Mutations in a minibinder designed against a putative Flavobacteriales hydrolase

The starting design was an 81-residue helical minibinder that laid its first helix against a largely helical, positively charged patch of the target, a putative alpha/beta-superfamily hydrolase or acyltransferase from Flavobacteriales. All structures and binding outcomes described here were computed, not measured.

Target sequence: MSSVRTFTFKEVTFHFTSKGSGPAILFLHGFLENKEMWNGIINGLPTALRKITVDLPGHGKSGNIGYIHTMEEMAEMVKALVDKLKLKKVFLVGHSMGGYVALAFAEKHPELVKGLVLMNSTTRADSDQKKKDRDRAIKLVKENHKSFIRNAIPHLFRPKNRRNMLEHVNHVKAEALKTSKQGIIAALEGMKIRDDREVLLHFAPYHFLFIAAKNDPVFPFEVLEDQLQANRVTPCITENGHMAHLEDFETVLTAIKKFVREN

Starting design: SEEEERDKLEQARDDVKVLVEDAEYYSKAEIKAQAQKIVNIIAASGNKKVIAKVKEKGLTNATTKEQLEKLLKLLKEALAE

This is the structural model for those sequences.
Amino acid sequence: MSSVRTFTFKEVTFHFTSKGSGPAILFLHGFLENKEMWNGIINGLPTALRKITVDLPGHGKSGNIGYIHTMEEMAEMVKALVDKLKLKKVFLVGHSMGGYVALAFAEKHPELVKGLVLMNSTTRADSDQKKKDRDRAIKLVKENHKSFIRNAIPHLFRPKNRRNMLEHVNHVKAEALKTSKQGIIAALEGMKIRDDREVLLHFAPYHFLFIAAKNDPVFPFEVLEDQLQANRVTPCITENGHMAHLEDFETVLTAIKKFVREN
Amino acid sequence: SEEEERDKLEQARDDVKVLVEDAEYYSKAEIKAQAQKIVNIIAASGNKKVIAKVKEKGLTNATTKEQLEKLLKLLKEALAE
């Protein structure tokens, strides 16, 4: 039985887990995901690491704060969790949108960061075209959020893995369908207006593990290459798609273990 | 209920659409297996008119991209009503 716990931030209830002891690792899920996505990775990590997961605003079982959930506000909620647990320094692991939240946290609270793992993410703000794409997505969500989810989730996987990993695709889809319409729209609005944080890859007082997939349908590998070469970055290149924790599980787990051990 | 019926038809439409897009990655047997699951969702919707039309057009055992496109068109038309 998972020991799911709660806390309040801005009068909204948020759900988290904490398992193990020792150095703390805080896992941040992506858009349409929830804290359960980390279960496989957490089970592969030593008991001598404290693994913490949280449902971000409007996702999983956590409530909505408002109609726009900025990456900065989500980071403030994560800070409230860090304070509640009295953590002095944490590793952060962020998947996609969770990477944006981790970057916002790490920019504002560099003294609390032991290291930052970006998985299938980017440090850059949205291009003008990407902002238009998010506006189109918001319109589709308002019309039929379930249809939006059913179409979006399979496209996160490398095309051949939609067939080879059909049960994983269906599970991720089922979990995404638990996300409220408000939570989806608020996250899309928040992602659209986020700041560019690429400068952190060069000047932050902590190191990065940047897990980037060759066949990620969301982030073309070519667009990420400059970020992988940054001074503070250890790259980890995976072969498959956007769901590297599923599509490249052993590579991802090994890279995280090494990064935490060495930092 | 009418809401549950429509939700199942929307699920079937969305699933067929993804299968059409990925058809080149599947064998005929794999297409058939996935199409059968989709037809079962249509049947579970309780919409006798739609399932009868699927049977009439020979789409209960779809194995090709062209048959999937016909199934997609059928579902889009049903939902437009």

Along that helix, binder Asp7, Gln11 and Asp14 gathered around target Arg150, while binder Asp15 and Asp22 formed salt bridges with target Lys173 and Arg162, respectively. Binder Tyr25 rested on target Pro159 and, with binder Tyr26 and Glu30, met target Arg163. Each round mutated the running best, initially this design, and was compared with it.

Round 1 changed aspartate 7 to arginine, replacing a first-helix residue that formed a salt bridge with target Arg150. With this mutation, the binder was predicted to bind far more loosely, and the running best was kept. No reliable bound arrangement emerged. Reversing the charge probably turned attraction to Arg150 into repulsion.

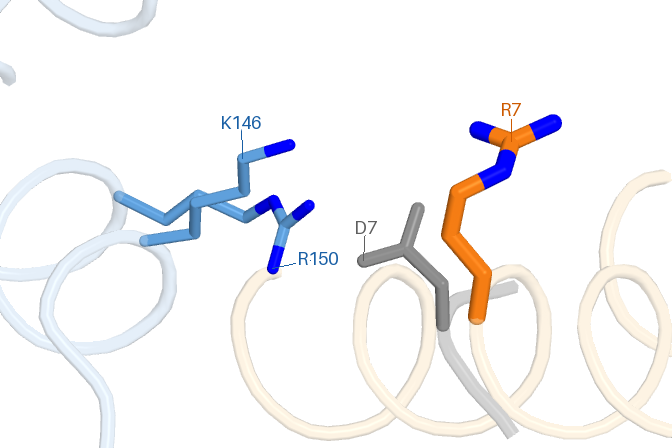
Aspartate 7 to arginine near target Lys146 and Arg150, with the old side chain in gray, the new one in orange and target residues in blue. Here and below, any dashes link polar atoms that lie close in one sampled model; a bond that most other predictions lack is treated as absent in the text.

Round 2 changed valine 18 to isoleucine, at a first-helix position that lay against target Pro154. The predicted consequence was a gain in binding, and the variant became the running best. Ile18 rested on the same proline. Its extra carbon may have covered the nonpolar ring more fully while preserving valine's branched shape.

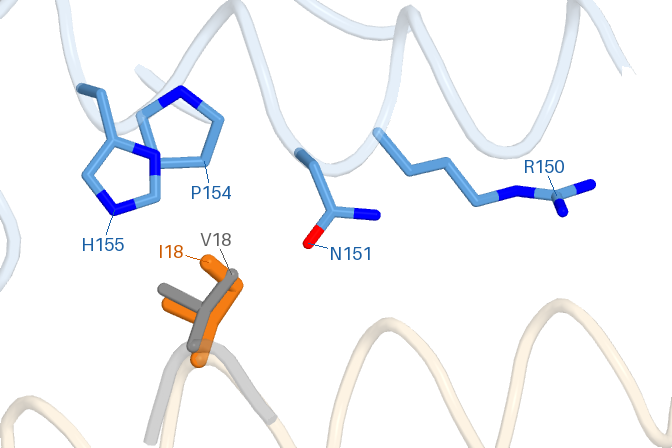
Valine 18 to isoleucine beside target Arg150, Asn151, Pro154 and His155.

Round 3 changed aspartate 14 to glutamate. The aspartate lay against target Ser147 and Arg150, hydrogen-bonding to the former and forming a salt bridge with the latter. The mutation was predicted to reduce affinity sharply and was discarded. Glu14 kept the hydrogen bond and still touched Arg150, and binder Ile18 gained contact with target His155, but the salt bridge and the packing against Ser147 disappeared. The longer side chain apparently put the same charge in a less useful place.

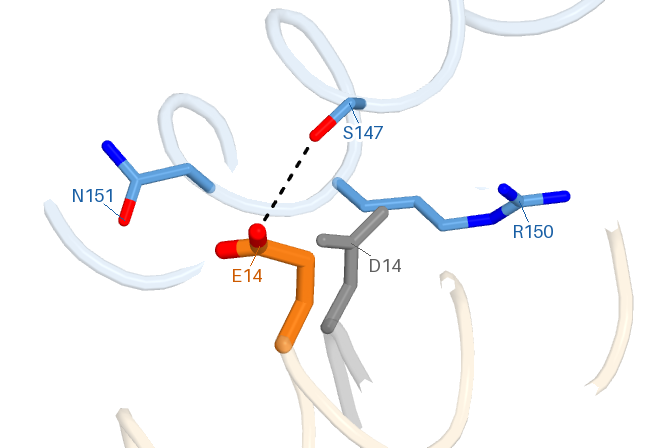
Aspartate 14 to glutamate beside target Ser147, Arg150 and Asn151.

Round 4 combined aspartate 7 to glutamine, glutamate 10 to tyrosine, glutamate 21 to glutamine and glutamate 30 to arginine. Asp7 and Glu30 had formed salt bridges with target Arg150 and Arg163, respectively, while Glu10 had hydrogen-bonded to target Asn144 and Glu21 to target His155. The combination was computed to be highly unfavorable for binding and was dropped. The complex could not be modelled with confidence. Stripping acids from a face that met a basic patch, and adding an arginine, plausibly explained the loss, though no single mutation could be blamed.

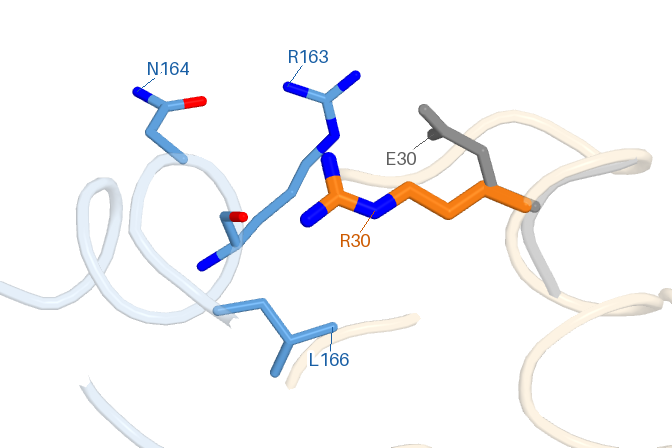
Glutamate 30 to arginine, laid onto the earlier design's pose, near target Arg163, Asn164 and Leu166.

Round 5 changed aspartate 14 to tyrosine, again replacing the partner of target Ser147 and Arg150. The predicted outcome was a steep decline in binding, so Asp14 stayed. The variant had no dependable position on the target. Tyrosine is bulky and uncharged, and together with the glutamate result this suggested that the site needed both negative charge and short reach.

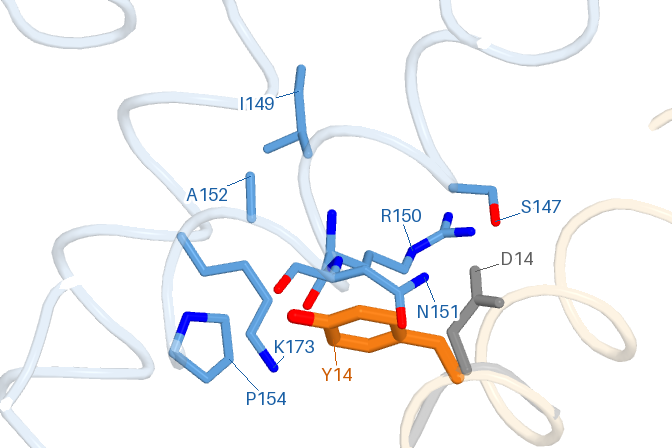
Aspartate 14 to tyrosine, laid onto the earlier design's pose, near target Ser147, Arg150, Asn151 and Pro154.

Round 6 changed glutamate 10 to lysine, at the first-helix position that hydrogen-bonded to Asn144 in a target loop. The binder's modelled hold on the target was weaker, and the mutation was not kept. Lys10 only grazed target Asn144, Ser147 and Arg150. The hydrogen bond was gone, but the likelier cost was a positive charge close to Arg150.

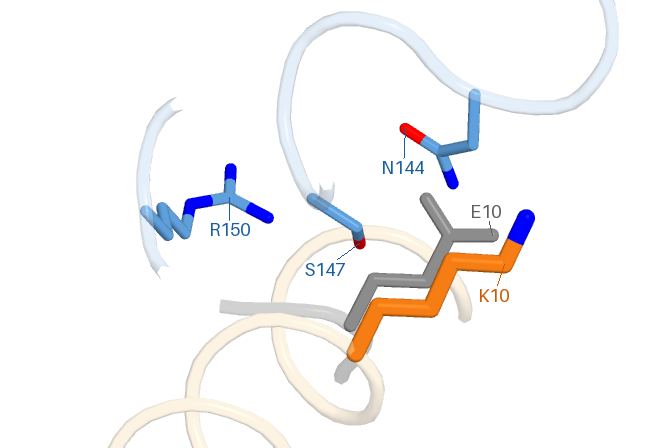
Glutamate 10 to lysine near target Asn144, Ser147 and Arg150.

Round 7 changed glutamate 30 to aspartate, shortening the second-helix residue that formed a salt bridge with target Arg163. The resulting binder was predicted to bind more loosely and was set aside. The salt bridge survived, so the contacts did not explain the loss. Aspartate may have reached the arginine less comfortably, and it generally suits a helix less well than glutamate.

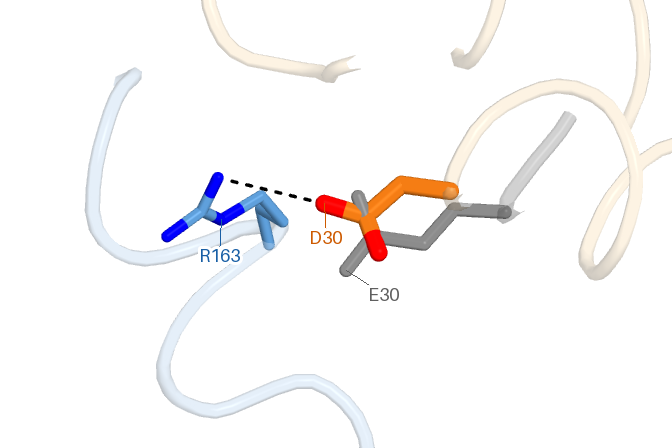
Glutamate 30 to aspartate beside target Arg163.

Round 8 changed glutamate 21 to glutamine on its own, replacing the first-helix hydrogen-bond partner of target His155. The computed consequence was a loss of binding strength, and Glu21 was retained. Gln21 still hydrogen-bonded to the histidine. Because the two side chains are nearly the same size, the negative charge itself probably mattered, through a stronger hydrogen bond or attraction to the basic surroundings.

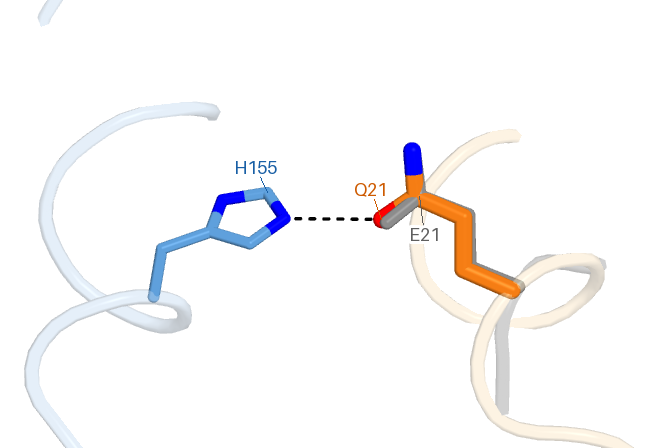
Glutamate 21 to glutamine beside target His155.

Round 9 changed glutamate 30 to alanine, again at the position paired with target Arg163. The mutation was predicted to reduce affinity and was rejected. Ala30 made no lasting contact with the target. Since alanine suits helices well, the missing salt bridge was the likely cost, and glutamate seemed to offer a combination of charge and length that neither alanine nor aspartate matched.

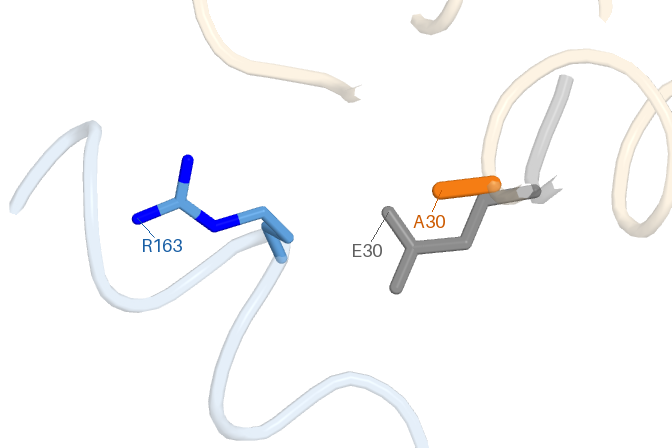
Glutamate 30 to alanine near target Arg163.

Round 10 changed glutamate 10 to asparagine, again replacing the hydrogen-bond partner of target Asn144. This was predicted to be favorable for binding, and the variant, which also carried Ile18, became the running best. Like lysine, Asn10 merely brushed target Asn144, Ser147 and Arg150, so the original hydrogen bond was evidently dispensable. The contacts did not account for the gain, although a short, neutral side chain may have fitted this edge without lysine's repulsion.

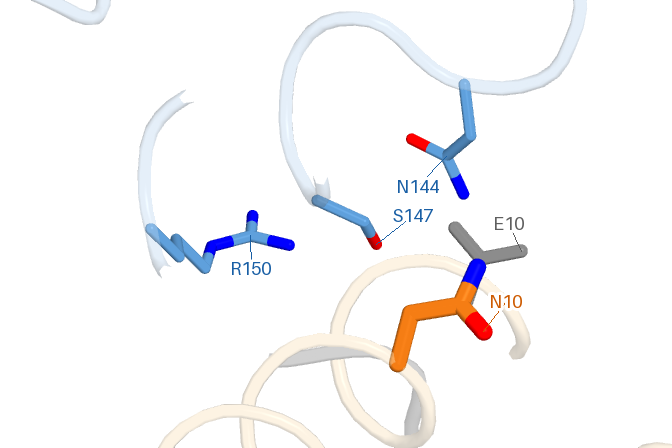
Glutamate 10 to asparagine near target Asn144, Ser147 and Arg150.

Round 11 changed leucine 75 to isoleucine, at a fourth-helix position with no sustained target contact. The modelled outcome was a decline in binding, and Leu75 remained. Ile75 also stayed clear of the target, but a hydrogen bond between binder Lys17 and target Asn151 was lost. Branching closer to the backbone may have altered packing among the binder's helices and shifted the binding face.

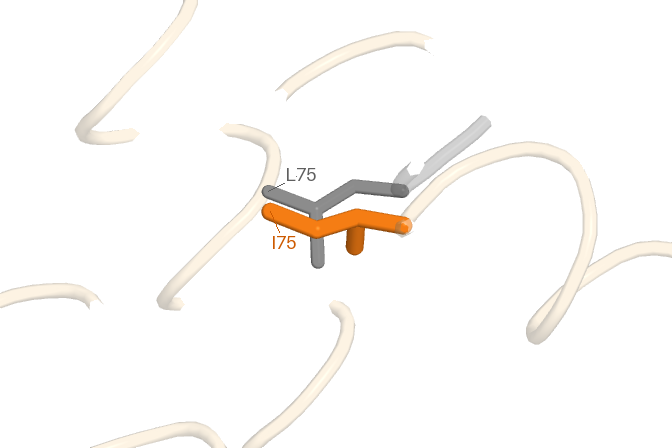
Leucine 75 to isoleucine, with no target residue close enough to be drawn.

Round 12 changed glutamine 11 to glutamate, at a first-helix position that lay against target Arg150. The binder's predicted hold on the target was essentially unchanged, and the running best was not replaced. Glu11 leaned on the arginine as glutamine had, without forming a salt bridge, which may explain why the added charge brought no clear benefit.

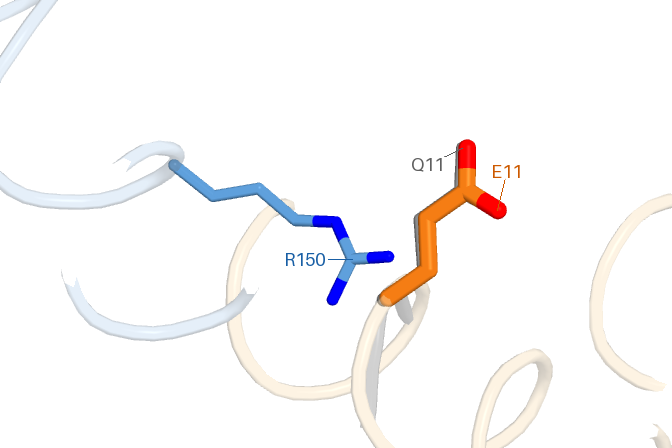
Glutamine 11 to glutamate beside target Arg150.

Round 13 combined glutamine 11 to glutamate with isoleucine 31 to leucine and asparagine 40 to alanine, both in the second helix, and glycine 58 to aspartate, in a loop. Of the old residues, only Gln11 had consistently touched the target, at Arg150. With these mutations, the binder was predicted to bind more tightly, and all four entered the running best. Glu11 still lay against Arg150, and the others remained out of steady contact. Since Glu11 alone had been neutral, the gain probably involved the other mutations, perhaps through a steadier second helix or a more negative overall charge, but none could be credited individually.

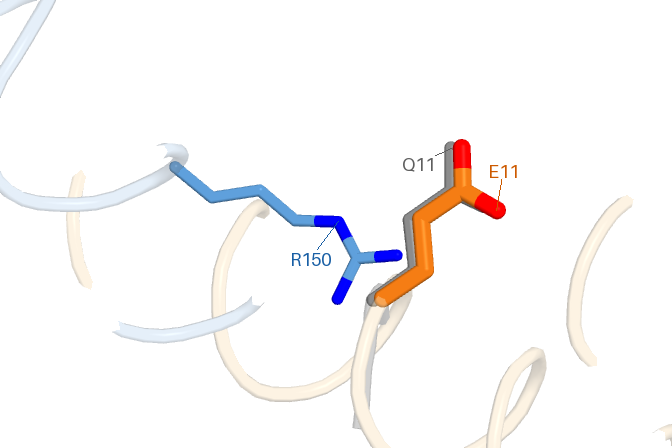
Glutamine 11 to glutamate, one of this round's four mutations, beside target Arg150.

Round 14 changed lysine 28 to proline, at a second-helix position that made no persistent contact with the target. The computed binding showed no appreciable difference, and the mutation was not carried forward. Pro28 likewise stayed off the target, although binder Tyr25 lost its backbone hydrogen bond to target Arg163. Proline is often tolerated near the start of a helix, which may explain the lack of a net effect.

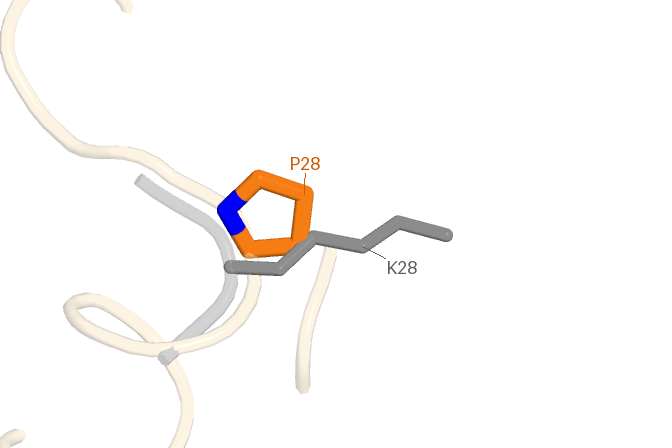
Lysine 28 to proline, with no target residue close enough to be drawn.

The best design overall came from round 13 and carried Asn10, Glu11, Ile18, Leu31, Ala40 and Asp58. It was predicted to bind far better than the starting design, with a confidently modelled interface. In that model, binder Asp7 paired with target Lys146 as well as Arg150, binder Arg13 hydrogen-bonded to target Ser147, and binder Tyr25 lay against target Pro159, Lys160 and Arg163.

Final design: SEEEERDKLNEARDDVKILVEDAEYYSKAELKAQAQKIVAIIAASGNKKVIAKVKEKDLTNATTKEQLEKLLKLLKEALAE

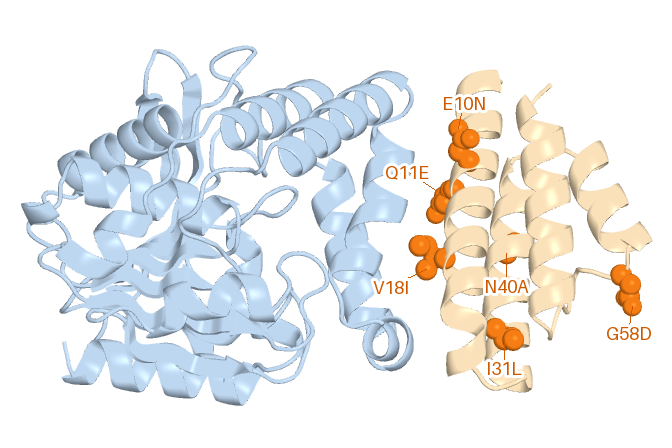
The whole final complex, with the target in pale blue, the binder in pale orange and side chains that differ from the start as orange spheres.

For this target, the predictions favored an acidic binding face with side chains of the proper length: aspartate at binder positions 7 and 14 for target Arg150, glutamate at 21 for target His155, and glutamate at 30 for target Arg163. They also favored nonpolar isoleucine at 18 over target Pro154 and short, neutral asparagine at 10, while position 11 accepted either glutamine or glutamate. Binder Asp15, Asp22, Tyr25 and Tyr26 contributed salt bridges and packing in both the starting and final models but were never varied. The predictions argued against positive charge near target Arg150, a longer or bulkier residue at 14, neutralizing 21, shortening 30, and assuming that a conservative mutation away from the interface, such as isoleucine at 75, would be harmless.